Designing a minibinder for a phage coil-containing protein

How can a binder grip a surface where greasy side chains sit beside charged and polar ones? Covering hydrocarbon is generally favorable, but a polar group that gives up its water needs another partner. That is the problem posed by our target, a coil-containing protein from unclassified Caudoviricetes, whose sequence here may be a single domain. Every structure and binding effect below is computed, and nothing has been measured.

The target: MEITTNYTKAQLKLLINNPVVAQVAQMILCKLVDEANKGSKKPCASFWRQGENWITEEKLMESLELLLNVELIDSFSAGTLTVIVNVNLGE

The starting design, an 88-residue minibinder: NIEDRPLNLDEKADLIEELEKELRKDFAKKAKKKDPDIKFETSKAGQDFKMVFFNTAIKAAHKSDLSKKEVKKLVKKELKKFSKKELN

This is the structural model for those sequences.
Amino acid sequence: MEITTNYTKAQLKLLINNPVVAQVAQMILCKLVDEANKGSKKPCASFWRQGENWITEEKLMESLELLLNVELIDSFSAGTLTVIVNVNLGE
Amino acid sequence: NIEDRPLNLDEKADLIEELEKELRKDFAKKAKKKDPDIKFETSKAGQDFKMVFFNTAIKAAHKSDLSKKEVKKLVKKELKKFSKKELN
């Protein structure tokens, strides 16, 4: 499983300068690894729509937009209860 | 001395890239001593290395008062703990 890759310089600069965004990126990675370890063939990361106990909805959505802009994630979609984050991983 | 002054953002990013390559080679060599057939980059040890490395390095580089030397020291300290746990 190639869940982690080398970050681009733009991605590193974002993460270094934005600790909250870096925490979101780390949580995404952990969630993807957990889903893959459970045998999921299409792992994705999910968050509560209203936020988590460590991040507000506003900061979560802002962080996801920043991660999308630097192409660290492929997409995210916000449903009624959850936000689903997709990172395209080869099988 | 460049290693003794605080880093700007570009220097922090360059340092992290340089350290990752340097330390990855060291860890891959240690892993091959224990398992000569290992493909470190796709192994669990290699994936865990990248997670621990980037989490540690990004946090260290975020601190504005750290020099190049201090960032390297913090990252190497954390990865020695990882090496003892995962590669022994």
């Amino acid at each position: 499983m190639e869940i982690t890759t080398n970050y681009t310089k733009a991605q590193l600069k974002l993460l270094i300068n934005n600790p909250v965004v870096a925490q979101v990126a780390q949580m995404i990675l952990c969630k993807l690894v957990d889903e893959a370890n459970k045998g999921s063939k299409k792992p994705c990361a999910s968050f509560w729509r209203q936020g988590e106990n460590w991040i507000t909805e506003e900061k979560l959505m802002e962080s996801l937009e920043l991660l999308l802009n630097v192409e660290l994630i492929d997409s995210f979609s916000a449903g009624t209860l959850t936000v689903i984050v997709n990172v395209n991983l080869g099988e | 001395n460049i290693e003794d002054r605080p880093l700007n953002l570009d220097e922090k990013a360059d340092l992290i890239e340089e350290l990752e390559k340097e330390l990855r080679k060291d860890f891959a060599k240690k892993a091959k001593k224990k398992d000569p057939d290992i493909k470190f980059e796709t192994s669990k040890a290699g994936q865990d290395f990248k997670m621990v490395f980037f989490n540690t390095a990004i946090k260290a580089a975020h601190k504005s008062d750290l020099s190049k030397k201090e960032v390297k020291k913090l990252v190497k300290k954390e990865l020695k703990k990882f090496s003892k746990k995962e590669l022994n």

Two binder helices face a site made of helices and an N-terminal loop. All replacements are in the binder, and each mutant is built on the running best, initially the starting design, and compared with it.

1. What does D10F/M51W do? D10, in the first helix, forms a salt bridge with target K13 and touches K9; M51, in the second, meets target L29. Predicted binding is much weaker, and no reliable pose emerges. Phenylalanine cannot keep the salt bridge and tryptophan may be too bulky, so either could be responsible.

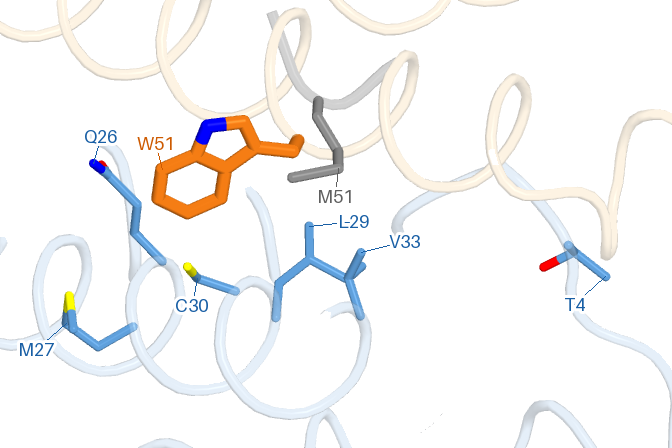
M51W near target Q26, L29 and C30, with the old side chain gray, the new one orange and target residues blue. Throughout, dashed lines are the polar contacts of just the one model drawn; the discussion ignores those that don't recur across predictions.

2. How does I16E/Q47I fare? Binder I16 lies against target L12 and I16, while Q47, in the second helix, grazes the target's first residues. The mutant is predicted to bind far worse, with its placement uncertain. A carboxylate among hydrocarbon side chains is the likelier cause, though Q47I is not tested alone.

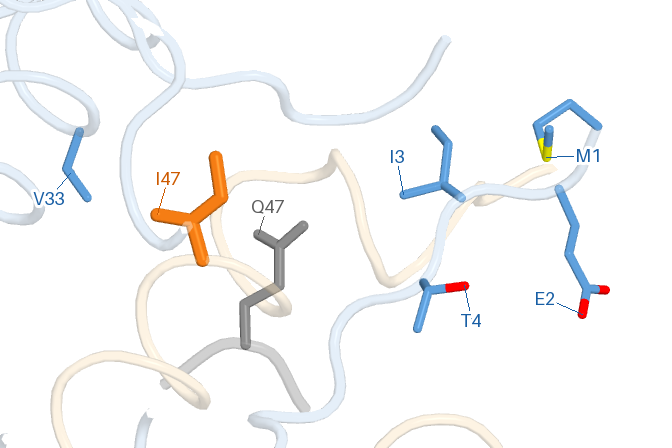
Q47I near target M1, E2, I3 and T4.

3. What about A61L/H62K, in the second helix? A61 touches target I16; H62 hydrogen-bonds to that residue's backbone and rests against target P19. The pair is predicted to be strongly deleterious, and the complex cannot be modelled with confidence. Leucine may crowd the site, or flexible lysine may substitute poorly for the ring.

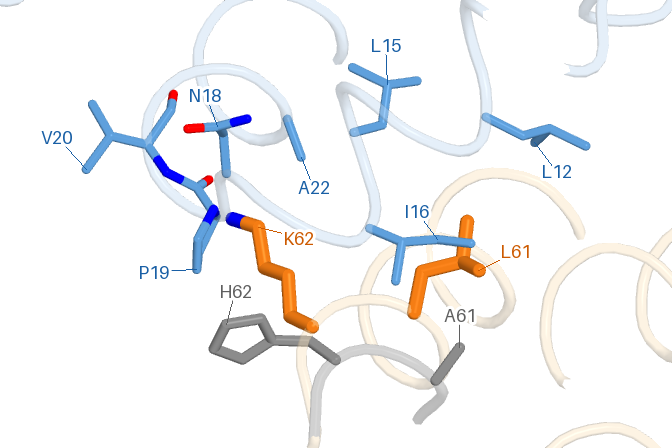
A61L/H62K near target I16 and P19, with the mutant laid onto the earlier design's pose.

4. What follows from L9Q/D14E/E17L, all in the first helix? L9 touches target K13 and I16, D14 pairs with target K9, and E17 meets target L12. The combination is predicted to be neutral, so the running best stays. Q9 hydrogen-bonds to target N17, E14 keeps the salt bridge, and L17 touches target K9 and L12. Binder I16 loses contact with target I16, and H62 shifts its backbone bond to target L15. Gains and losses may cancel.

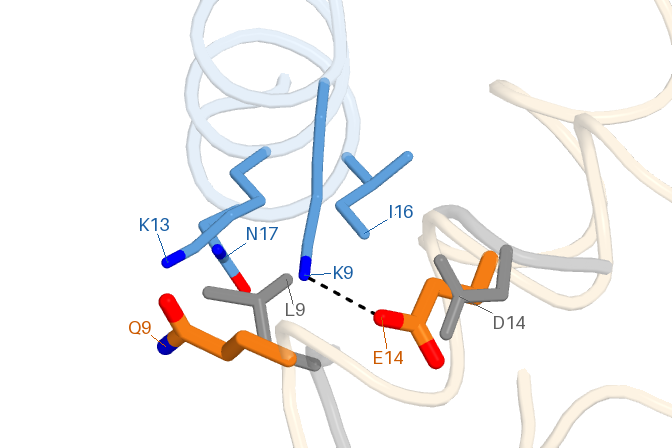
L9Q/D14E near target K9, K13, I16 and N17.

5. Now consider A13I/E17D: what should we expect? A13, in the first helix, touches target K9, and E17 reaches target L12. The mutant is far inferior by the score and has no dependable pose. Isoleucine may not fit the alanine's space, and aspartate has less reach than glutamate and favors helices less.

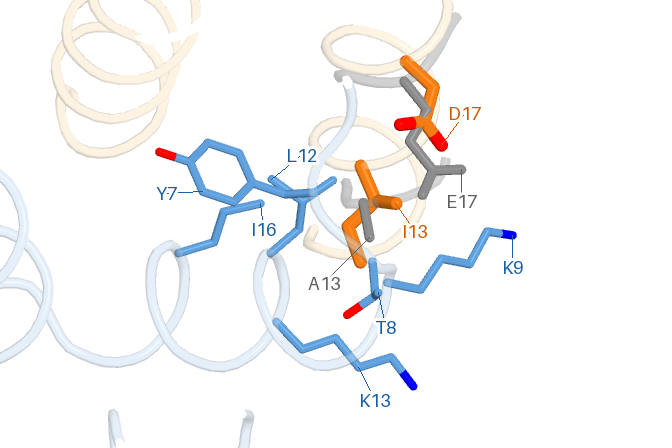
A13I/E17D near target K9, L12 and K13.

6. What is the effect of D10E/I16L/H62E? These positions supply the salt bridge to target K13, the hydrophobic contact with target L12 and I16, and the bond to target I16's backbone. Together the replacements are predicted to weaken binding greatly, leaving the arrangement unresolved. The first two alter geometry, and a charged glutamate cannot donate histidine's hydrogen bond; their effects cannot be separated.

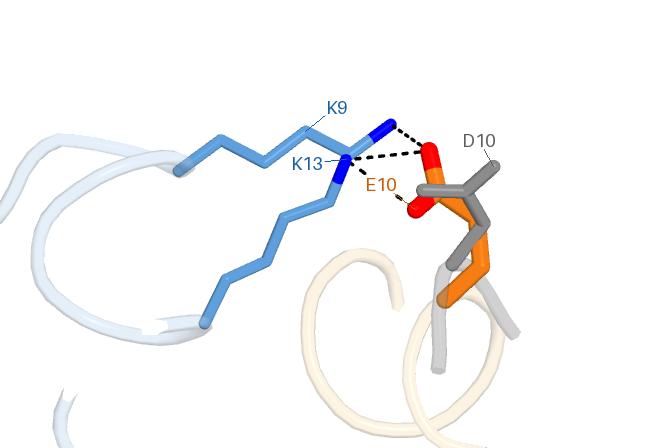
D10E near target K9 and K13.

7. Where does A61V/H62I lead? Again the old residues meet target I16, with H62 bonding to its backbone and touching target P19. Predicted binding is weaker. V61 and I62 both touch target I16, and I62 retains P19, but the hydrogen bond is gone. K50 gains target T4, while D10 loses K9 and I58 loses I16. Added hydrocarbon apparently does not repay these losses.

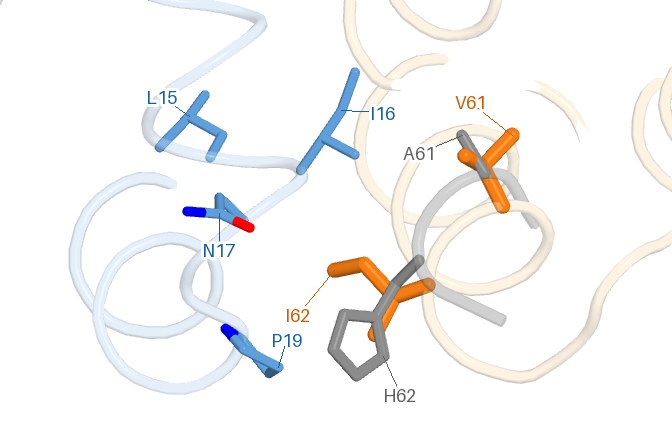
A61V/H62I near target I16 and P19.

8. How does the binder respond to D10N/I58V? D10 pairs with target K13, and I58, in the second helix, nestles against target L12, L15 and I16. The mutant is predicted to bind much worse, and no trustworthy pose is found. Removing a charge and trimming a hydrophobic side chain could each be costly.

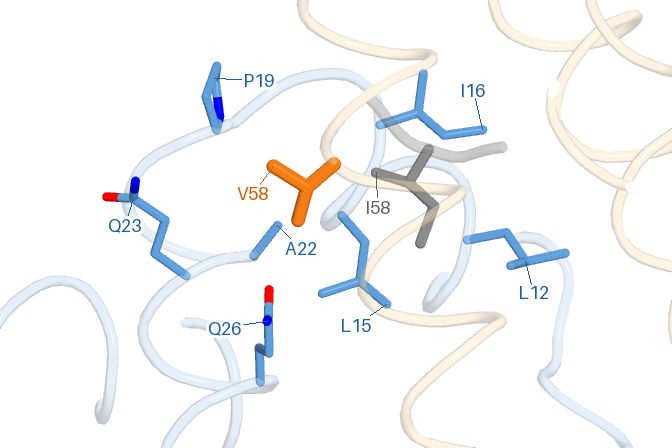
I58V near target L12, L15 and I16.

9. What comes of E17Q/K50H? E17 touches target L12, and K50, in the second helix, hydrogen-bonds to N6 in the target's loop. The pair is predicted to strengthen binding and becomes the running best. Q17 keeps L12 and bonds to the backbone of target Y7, while H50 trades the N6 bond for contact with target T4. An amide can both donate and accept hydrogen bonds, which may suit the loop, but neither replacement is isolated.

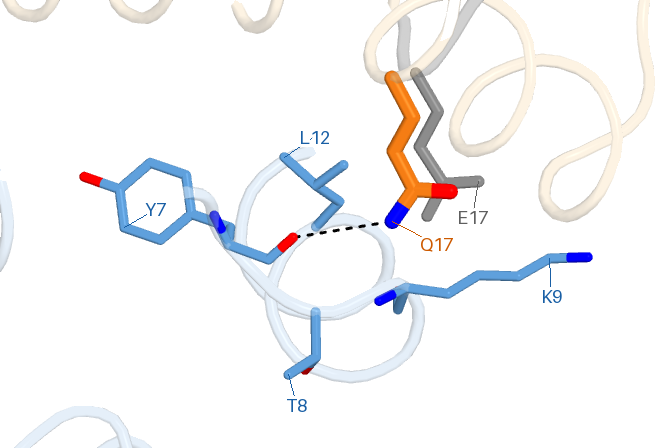
E17Q near target Y7 and L12.

10. And L9K/D10E? L9 now touches target K13, I16 and N17, and D10 bridges to both target K9 and K13. This mutant is predicted to be severely deleterious, with no clear placement. The new lysine may be repelled by target K13, and the longer acid may misalign the salt bridges.

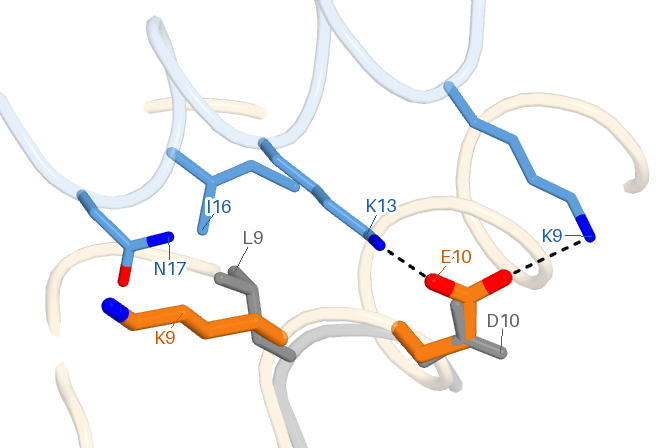
L9K/D10E near target K9, K13, I16 and N17.

11. What happens with I16E/F54Y? Binder I16 covers target L12 and I16; F54, in the second helix, meets target Y7 and L12. Predicted binding is far weaker, and the pose is unreliable. Both mutants carrying I16E share this outcome, which suggests that the hydrophobic patch resists a charge.

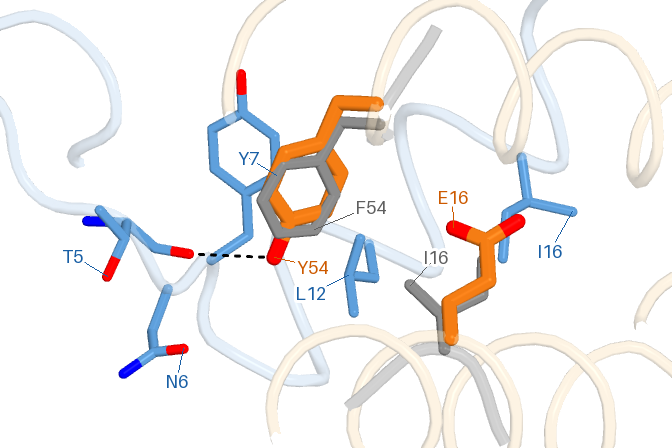
I16E/F54Y near target Y7, L12 and I16.

12. What of M51I/F54Y? M51 touches target L29, and F54 still lies against target Y7 and L12. The mutant is superior by the score and becomes the running best. I51 reaches target C30 as well as L29, and Y54 keeps the ring's contacts while hydrogen-bonding to target N6. H50 gains target T5, although Q17 loses its backbone bond. Tyrosine plausibly suits this border between greasy and polar surfaces. The credit cannot be divided, but its presence here points further to I16E as the previous mutant's problem.

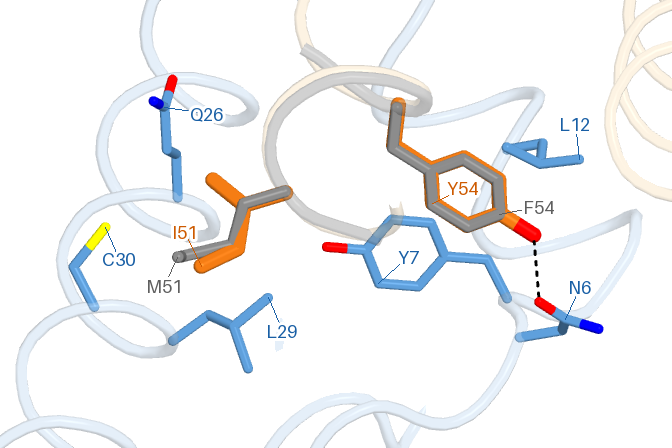
M51I/F54Y near target N6, Y7, L29 and C30.

13. How does I2L/E20M/A60I compare? I2, in a loop, and A60, in the second helix, have no lasting target contact; E20, in the first helix, only brushes target N6. The mutant is predicted to bind better and is carried forward as the running best. The new side chains are just as detached. Elsewhere, D14 and Q17 gain contact with target K9, A13 loses target L12, and Y54 moves its bond from target N6 to the backbone of Y7. The effect may be indirect; the contacts do not clearly explain it.

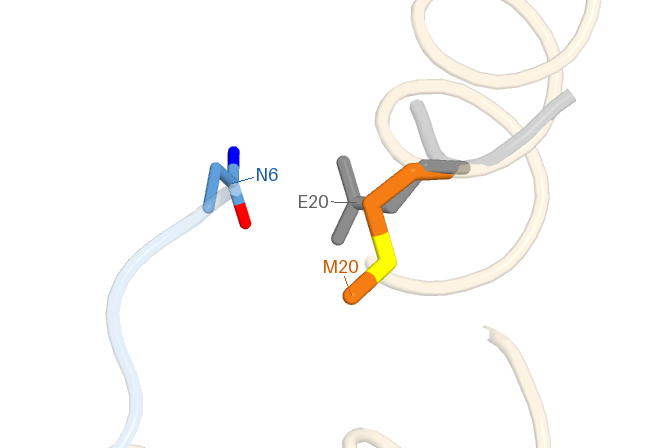
E20M near target N6.

14. What does R24Y/H50F/I58L bring? R24, in the first helix, skims target N6; H50 meets target T4 and T5; I58 touches target Y7, L12 and L15. The set is predicted to weaken binding sharply, and the model cannot place it reliably. Phenylalanine may suit the threonines poorly, or leucine may branch in the wrong place, and R24Y could also contribute.

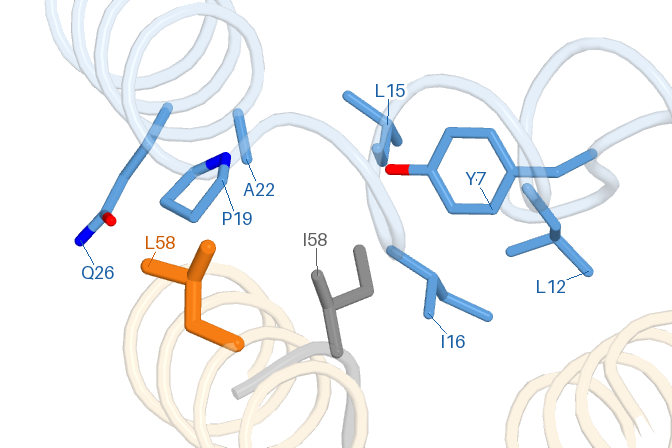
I58L near target Y7, L12 and L15.

15. How about A13V/H50K? A13 now touches target K13, and H50 lies along target T4 and T5. The mutant is greatly inferior by the score, with its pose in doubt. Lysine at position 50 was compatible with a pose in the starting design, so crowding by valine is the likelier explanation, though the surroundings have changed.

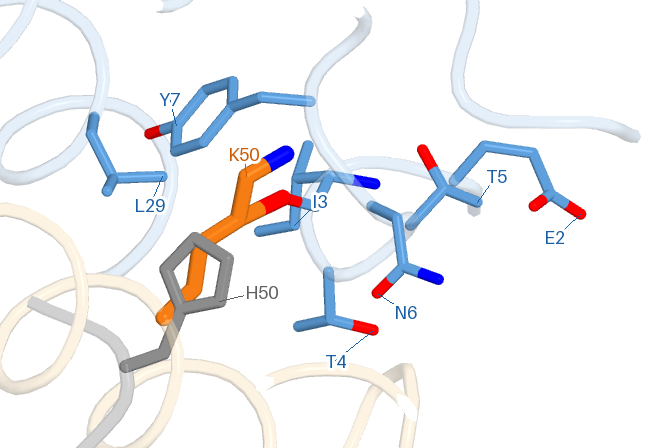
H50K near target T4, T5 and N6.

16. What results from A13G/N55Q? A13 contacts target K13, while N55, in the second helix, only grazes target Q26. Predicted binding is much weaker, again without a convincing pose. Glycine removes a methyl group and tends to destabilize helices, but the longer glutamine cannot be ruled out.

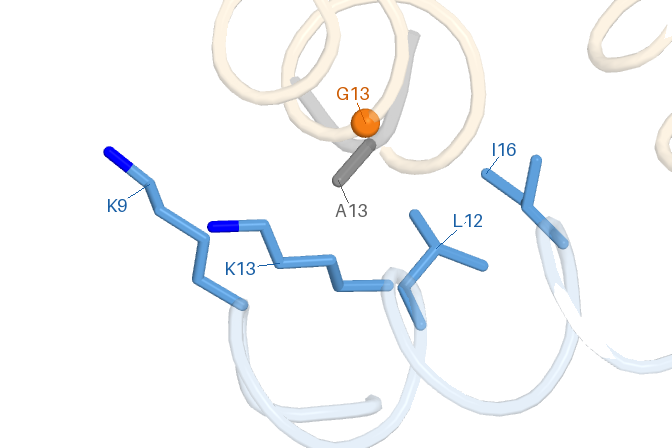
A13G near target K9, L12 and K13.

The best design overall is mutant 13, which carries I2L/E17Q/E20M/K50H/M51I/F54Y/A60I. It is predicted to bind far better than the starting design, through a confidently modelled interface.

Its sequence: NLEDRPLNLDEKADLIQELMKELRKDFAKKAKKKDPDIKFETSKAGQDFHIVFYNTAIKIAHKSDLSKKEVKKLVKKELKKFSKKELN

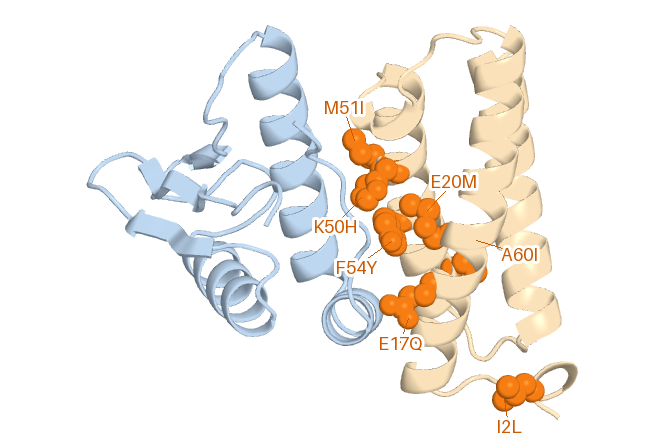
The final complex, with the target pale blue, the binder pale orange and side chains that differ from the start as orange spheres.

So what does this target want? The predictions favor a hydrophobic center, with binder I16 and I58 covering target L12, L15 and I16, flanked by L9 and a small A61. They favor acids at binder positions 10 and 14 facing the target's lysines, aspartate in particular at 10, and alanine at 13. Along the target's loop they favor uncharged polar groups: Q17 and Y54 bond to the backbone of target Y7, and H50 meets T4 and T5. Binder I51 covers target L29 and C30, while H62 bonds to the backbone of target I16.

The predictions argue against a charge at binder position 16, a larger residue at 61, and replacing D10, A13, I58 or H62, even where the change looks conservative. Because every mutant combines replacements, these preferences are inferences from recurring patterns.